# Tuning a minibinder against prostamide/prostaglandin F synthase

The starting design is a 69-residue, three-helix minibinder sitting against prostamide/prostaglandin F synthase from Percomorphaceae. All structures and binding outcomes here are computed, and none has been measured.

Target: MAKVDLAKVGKNVVKSADSGENVELQSLWQEQPVVLFFLRRFGCQVCRWMASEISKLEPDLRASGVSLVGVGPEEVGLQEFKEGGFFKGSIYVDDQKRCYKDLGFKRYTAISVVPAALGKKVRDISSKASAEGIQGNFSGDLLQSGGMLIVAKGGEKVLLHFIQDSPGDLVPLEDISKALGITASVKAGQKPVPSLTIVIKPMCDLMSDHHADASKVKGLVLVFAEERRLQDPCRKHWGRQTSHQLMSNFYHKNMEDNVFSSLKLLPIWFLFGE

Starting binder: DDDDKFDEKLKKRIKKILKKAKNLDELRILIIEFIEEVEKELKEEIDFSIKAFVKVFLYDYFIQYKLKQ

Co-folded model of the target and the binder:
């Protein structure tokens, strides 16, 4: 089991999402213990869900004098993440990904990330997140993985070092509490409240290769859902022009965010049609 | 572990697809078949968001590393 070099990782500079101030990572554990959640990316649906789950501990952490901090690997998607209210702790950005490298967090290849996205944990969490109204997008570095680091006051020792093996790996909330020696009042795995799931008209899925089954279009970007809510599910009235506009808007939004640049040469129907 | 075996099986299939496809049209067909095979094995249909993610990454990889001159 590799040992964490707190002195090395602690000297890495991160930028506060609130103030824009650059600080060394070790400043975050000088006055009190800290839970550091390292996100894969701010636009990741699974990461947003995990951030909301970890945030259930925030009152207990605050009462025990423990800081809750999130770290992202880039500023892409930061503003939307903050506005979405997914995380209750302070947020920092490690845009050079030095903390990620020093802590041994994984980086996928295009070949390895596809099986990871098809894994049971990702499918289950995606369903839970969608039921809770938590959506994601494709912005940012899609190959970066994350983890968690819990550090005792003053950097006396590492209380937890968790490296994600798959995008759906989350430290059980009880293990966080145990590592800190605190009693938490919030239990992991609270089931989603049903019924805030918006019923999207099934026949309005302009992004589907099969128009017959919209029940499988969970986690759809809200901009596409708004267009479909205005029409009968069997809408012949939307025409090909409306479909092209929705696909074009999706394409341009995602293609201006980094990793999709090589796809600019493809027609939109090729990416999302059959 | 069953998850590890599933991941390795899929990696092998993806590598085979990327080696077999000669152009984007062939790749598109192979990805569709791949997704259908996975849905059959899982006995569930995969959410659009996940399918879109799979397509985007495989197309991006193929363009960058197989078609670049």
């Amino acid at each position: 089991m590799a040992k964490v070099d707190l002195a090395k990782v602690g000297k890495n500079v991160v930028k506060s999402a609130d103030s824009g101030e650059n600080v060394e990572l070790q400043s975050l554990w000088q006055e009190q213990p800290v839970v550091l959640f390292f996100l894969r990316r701010f636009g990741c649906q699974v990461c947003r869900w995990m951030a909301s789950e970890i945030s259930k501990l925030e009152p207990d952490l605050r009462a025990s004098g423990v800081s809750l901090v999130g770290v992202g690997p880039e500023e892409v998607g930061l503003q939307e993440f903050k506005e979405g209210g997914f995380f209750k702790g302070s947020i920092y950005v490690d845009d050079q990904k030095r903390c990620y490298k020093d802590l041994g967090f994984k980086r996928y290849t295009a070949i390895s990330v596809v099986p990871a996205a098809l894994g049971k944990k990702v499918r289950d969490i995606s369903s839970k997140a969608s039921a809770e109204g938590i959506q994601g997008n494709f912005s940012g570095d899609l190959l970066q993985s994350g983890g968690m680091l819990i550090v005792a006051k003053g950097g006396e020792k590492v209380l937890l070092h968790f490296i994600q093996d798959s995008p759906g790996d989350l430290v059980p909330l009880e293990d966080i509490s145990k590592a800190l020696g605190i009693t938490a009042s919030v239990k992991a795995g609270q089931k989603p409240v049903p019924s805030l799931t918006i019923v999207i008209k099934p026949m309005c899925d302009l992004m589907s290769d099969h128009h017959a089954d919209a029940s499988k279009v969970k986690g759809l970007v809200l901009v596409f859902a708004e267009e479909r809510r205005l029409q009968d599910p069997c809408r012949k009235h939307w025409g090909r022009q409306t479909s092209h506009q929705l696909m074009s808007n999706f394409y341009h939004k995602n293609m201006e965010d980094n990793v999709f640049s090589s796809l600019k040469l493809l027609p939109i129907w090729f990416l999302f049609g059959e | 572990d069953d998850d590890d075996k599933f991941d390795e099986k899929l990696k092998k299939r993806i590598k085979k697809i990327l080696k077999k496809a000669k152009n984007l049209d062939e790749l598109r067909i192979l990805i569709i078949e791949f997704i259908e095979e996975v849905e059959k094995e899982l006995k569930e249909e995969i959410d659009f968001s996940i399918k879109a993610f799979v397509k985007v990454f495989l197309y991006d990889y193929f363009i960058q590393y197989k078609l670049k001159q």

The binder's helices 1 and 3 flank a mostly hydrophobic stretch of the target, from Ala110 to Leu118. Binder Phe53 nestles among target Val113, Ala117, Phe138 and Leu142, while the loop before helix 3 meets target Arg123.

## The loop and the Phe270 side

Versus the starting design, E44T is predicted to bind worse. Binder Glu44 forms a salt bridge with target Arg123, whereas the short, neutral threonine finds no steady partner and the pose shifts. Losing the charge pair is the likely cost.

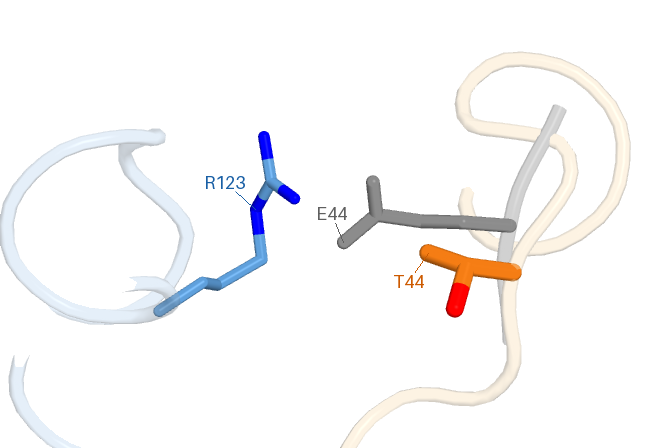
E44T beside target Arg123, with the old side chain gray, the new one orange and target residues blue. Throughout, dashed lines are the polar contacts of just the one model drawn; the text follows the consensus of the predictions, so the two can differ.

So here's the deal with the F48M/A52M/Y59F variant: it is predicted to bind better, and becomes the running best. The pose moves, and binder position 48 gives up target Val217 and Leu220. Met52 keeps alanine's contact with target Phe138 and also reaches Phe272. Phe59 settles against target Phe270 and Leu271, which tyrosine only grazes. Fuller hydrophobic packing plausibly helps, though no single swap can take the credit.

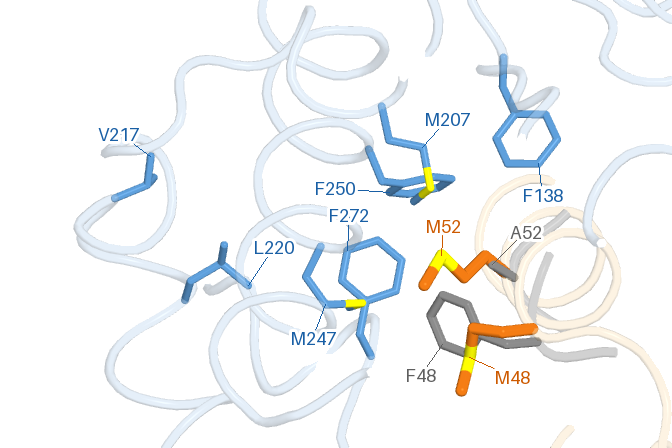
F48M and A52M with target residues including Phe138, Val217, Leu220 and Phe272.

Grafting E36K onto the running best loosens its predicted grip. Binder Glu36 has no steady target contact, and lysine merely brushes target Glu274. Elsewhere, binder Lys11 loses target Ile111. These contacts don't really explain the drop.

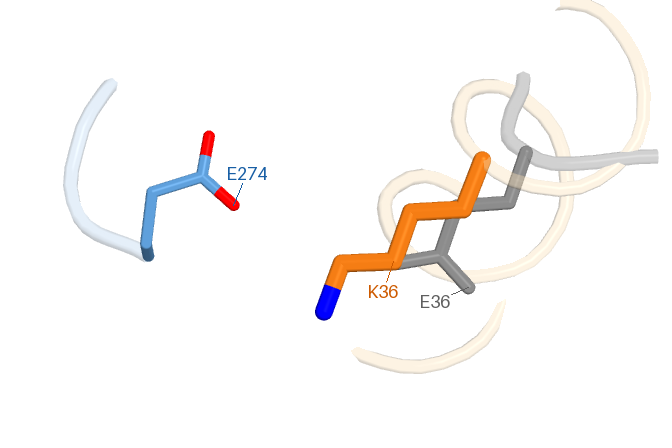
E36K near target Glu274.

When introduced into this binder, R28H is expected to impair binding. Arginine lies against target Phe270, while the shorter histidine meets Glu274 instead. The pose shifts, and binder Ser49 loses its hydrogen bond to target Gln45, so the cost may come from the wider rearrangement.

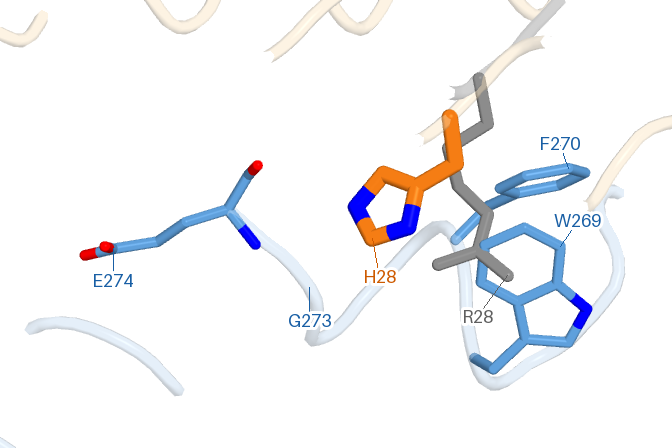
R28H with target Trp269, Phe270, Gly273 and Glu274.

D47P is favorable for predicted binding and is carried forward. The binder loop trades aspartate's hydrogen bond to target Ser130 for proline packing against Arg123 and Ser126. Proline may also stiffen the entry into helix 3. The gain comes even though binder Arg28 leaves target Phe270 in the shifted pose.

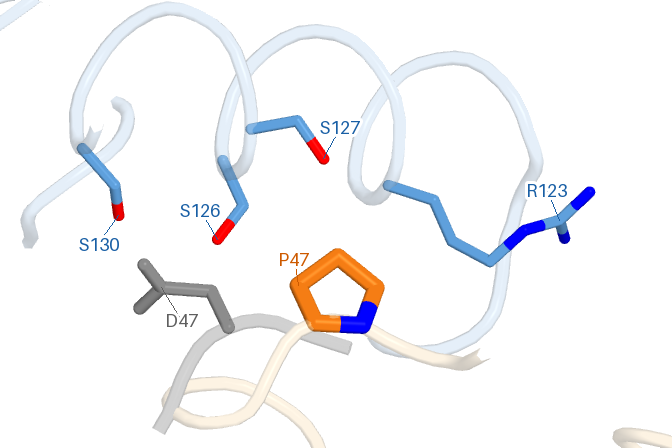
D47P with target Arg123, Ser126, Ser127 and Ser130.

## The hydrophobic face around Val114

Versus the running best, Y61D is predicted to bind far worse. Both side chains touch target Ala110, but aspartate puts a charge where an aromatic ring covers nonpolar surface. Stripping water from that carboxylate is probably expensive.

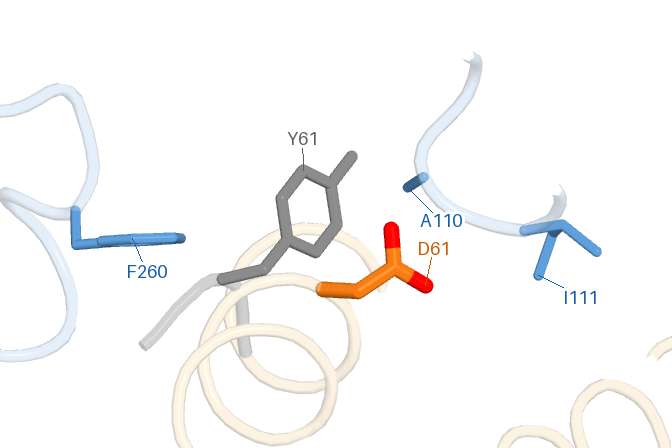
Y61D with target Ala110, Ile111 and Phe260.

The L10T/L58W variant binds worse in the model. Binder Leu10 spans target Pro115 and Leu118, while the smaller, more polar threonine keeps only Pro115. Trp58 retains leucine's contact with target Val114, but its neighbor Phe57 loses that same partner. Either thinner packing or crowding could be responsible.

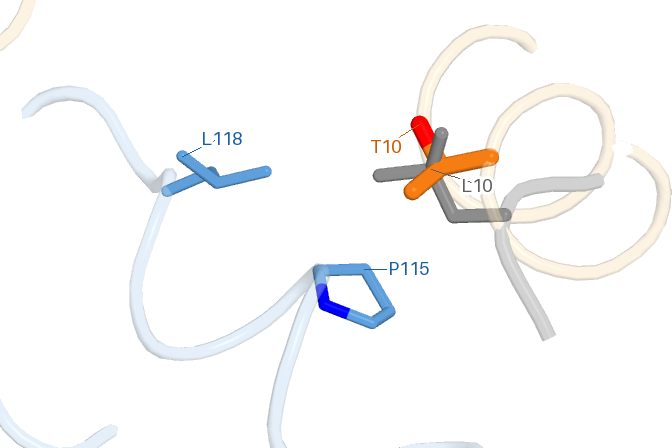
L10T with target Pro115 and Leu118.

Grafting F53M onto the running best greatly loosens its predicted grip. Phenylalanine contacts target Val113, Ala117, Phe138 and Leu142, whereas methionine holds only Phe138. Being hydrophobic is apparently not enough here, and the pocket seems to need the ring's broad shape.

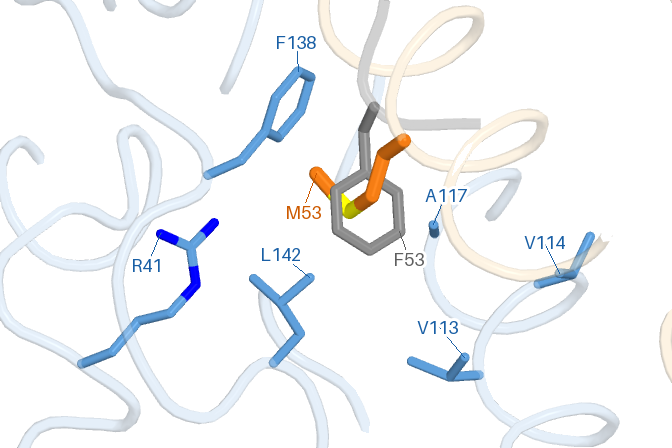
F53M with target residues including Val113, Ala117, Phe138 and Leu142.

When introduced together, D7L/F53Y/K55E are expected to impair binding severely. Binder Leu7 touches target Pro115 just as aspartate does. Tyr53 keeps target Ala117 and Phe138 but loses Val113 and Leu142. As the pose shifts, binder position 55 moves from target Phe272 to Pro267, Trp269 and Phe270. A hydroxyl in the nonpolar pocket is a reasonable suspect, but this trial doesn't isolate it.

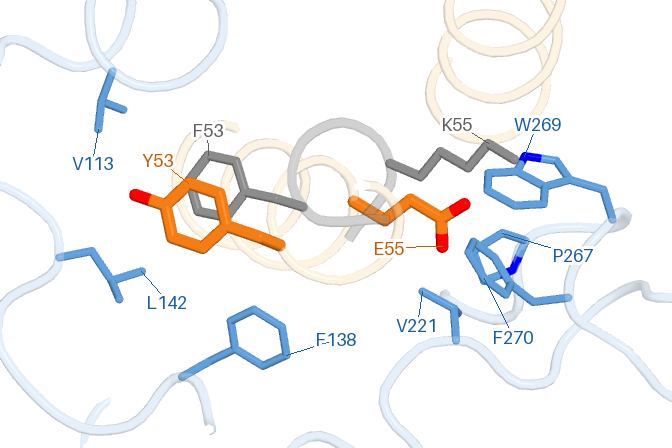
F53Y and K55E with target residues including Val113, Phe138, Leu142 and Trp269.

L58H/Q64L is strongly unfavorable for predicted binding. Binder His58 still meets target Val114, though with a more polar side chain than leucine. Leu64 loses glutamine's contact with target Phe260, and the pose moves. Both trials that replace Leu58 fare badly, which hints that leucine suits the spot, but each includes another swap.

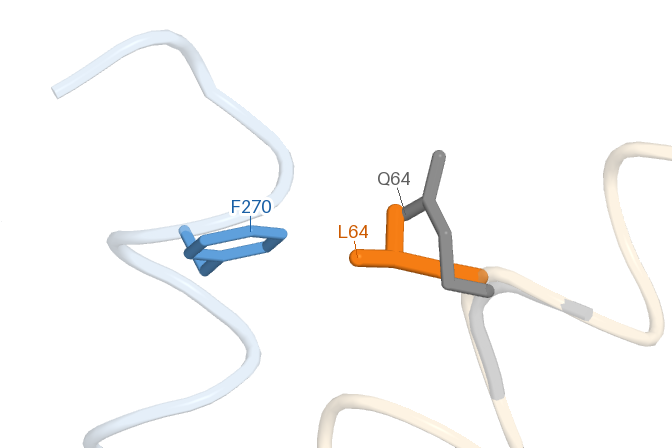
Q64L near target Phe270, with the old binder laid onto the new pose.

## Polar positions along the rim

Versus the running best, K11E is predicted to bind worse. Either side chain lies against target Ile111 and Ser112. Elsewhere, binder Arg28 regains target Phe270 and binder Ile63 loses target Leu263. That mixed picture offers no clear cause.

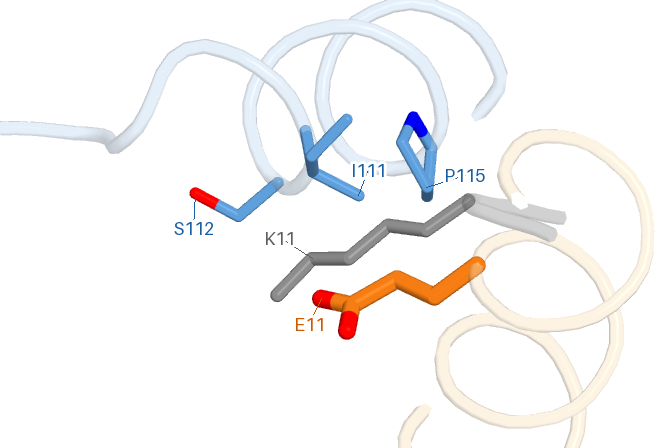
K11E with target Ile111, Ser112 and Pro115.

So here's the deal with the S49E variant: it is predicted to bind better, and takes over as the running best. Binder Ser49 hydrogen-bonds to target Gln45 and Ser126. Glutamate instead packs along Gln45 and Gly136 and hydrogen-bonds to the Gly136 backbone. Its extra reach probably lets it anchor that target loop.

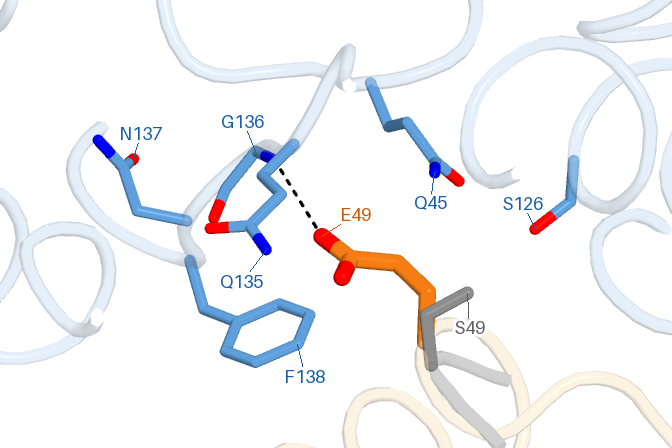
S49E with target residues including Gln45, Ser126 and Gly136.

Grafting E49F onto the running best loosens its modelled grip. The ring keeps target Gln45 and Gly136 and adds Asn137 and Phe138, but the backbone hydrogen bond disappears. At this polar edge, a well-placed bond seems worth more than extra packing.

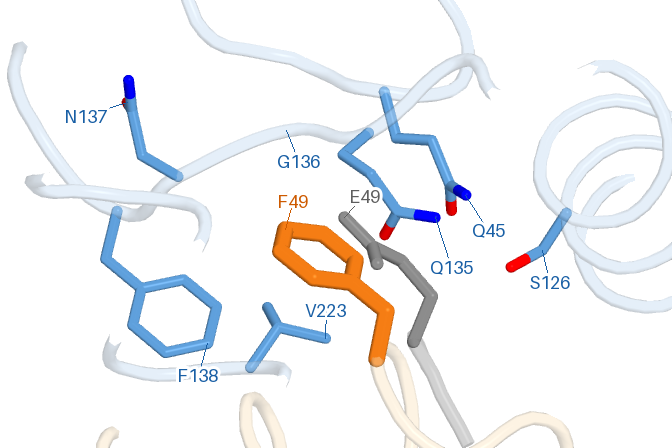
E49F with target residues including Gln45, Gly136, Asn137 and Phe138.

When introduced into this binder, Q64M has essentially no effect on predicted binding, so the running best stays. Binder Gln64 has no steady target contact at this stage, and methionine gains none despite a shift in pose. Added hydrophobicity presumably does little without a surface to cover.

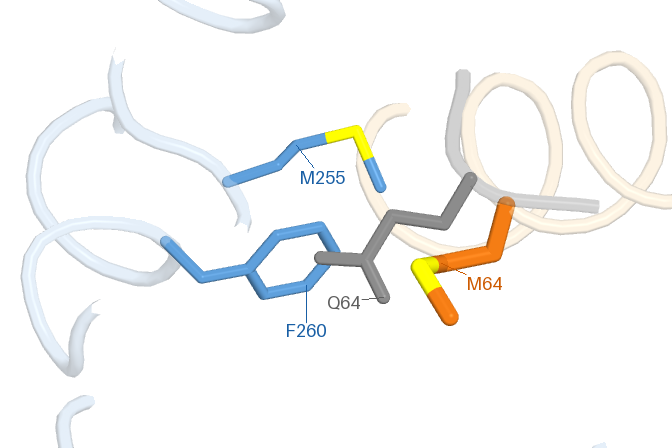
Q64M near target Met255 and Phe260, with the old binder laid onto the new pose.

## Where helices 1 and 3 meet the target

L10I/F57V is favorable for predicted binding and is carried forward. Binder Ile10 preserves leucine's contacts with target Pro115 and Leu118. Val57 keeps target Ala110, Val113 and Leu142 but gives up Val114 and Leu143. Meanwhile, binder Phe6, Lys11 and Phe34 pick up target Leu118, Pro115 and Val114, respectively. Removing a bulky ring may let the surrounding helices seat more snugly, although the swaps aren't tested separately.

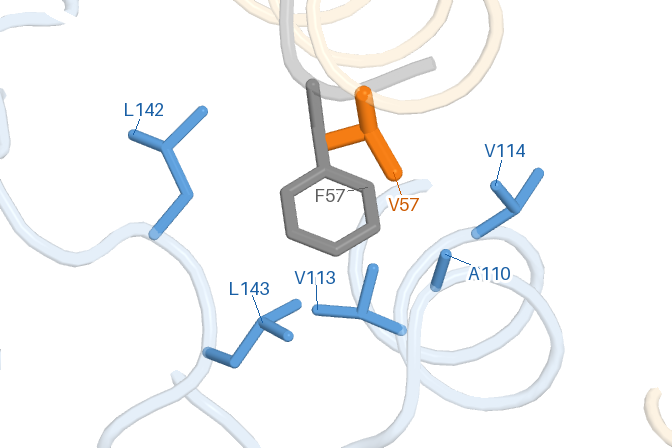
F57V with target Ala110, Val113, Val114, Leu142 and Leu143.

Versus this running best, K11E is predicted to bind about equally well, and lysine stays. Both side chains touch target Ile111, Ser112 and Pro115, while the pose shifts and binder Met48 gains target Phe224. The same swap hurts earlier, so its effect appears to depend on the surrounding design.

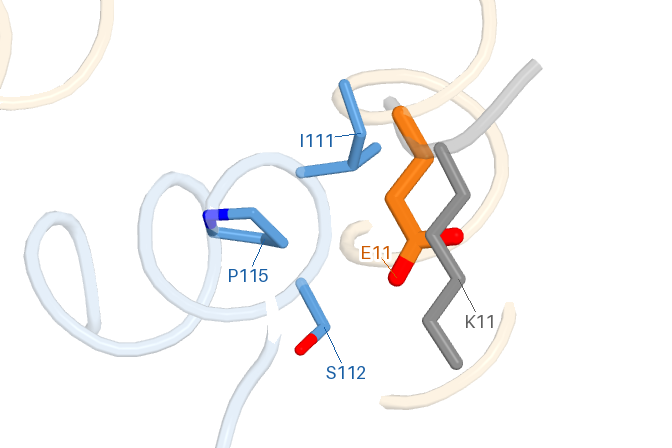
K11E with target Ile111, Ser112 and Pro115.

## The interface as a whole

The overall best carries L10I/D47P/F48M/S49E/A52M/F57V/Y59F. It is predicted to bind far better than the start, with a confidently modelled interface.

Final binder: DDDDKFDEKIKKRIKKILKKAKNLDELRILIIEFIEEVEKELKEEIPMEIKMFVKVVLFDYFIQYKLKQ

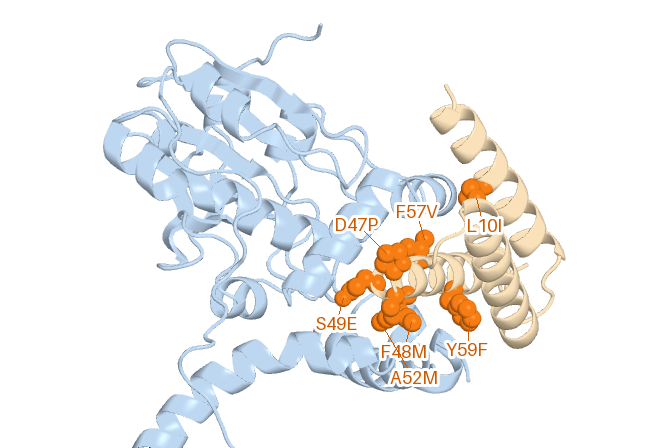
The whole final complex, with the target pale blue, the binder pale orange and side chains that differ from the start as orange spheres.

The predictions favor a closely fitted hydrophobic center. That means binder Phe53 in the pocket formed by target Val113, Ala117, Phe138 and Leu142, and Tyr61 over target Ala110. Aliphatic side chains at binder positions 10, 57 and 58 cover the surface from target Ala110 to Leu118, while Met52 and Phe59 extend the packing toward target Phe270, Leu271 and Phe272. Support for those positions comes only from combined swaps.

At the rim, the models favor binder Glu44 paired with target Arg123, Pro47 against target Arg123 and Ser126, and Glu49 bonded to the target's Gly136 backbone. They argue against replacing Phe53, putting aspartate at 61, giving up the salt bridge at 44, or trading the hydrogen bond at 49 for aromatic bulk.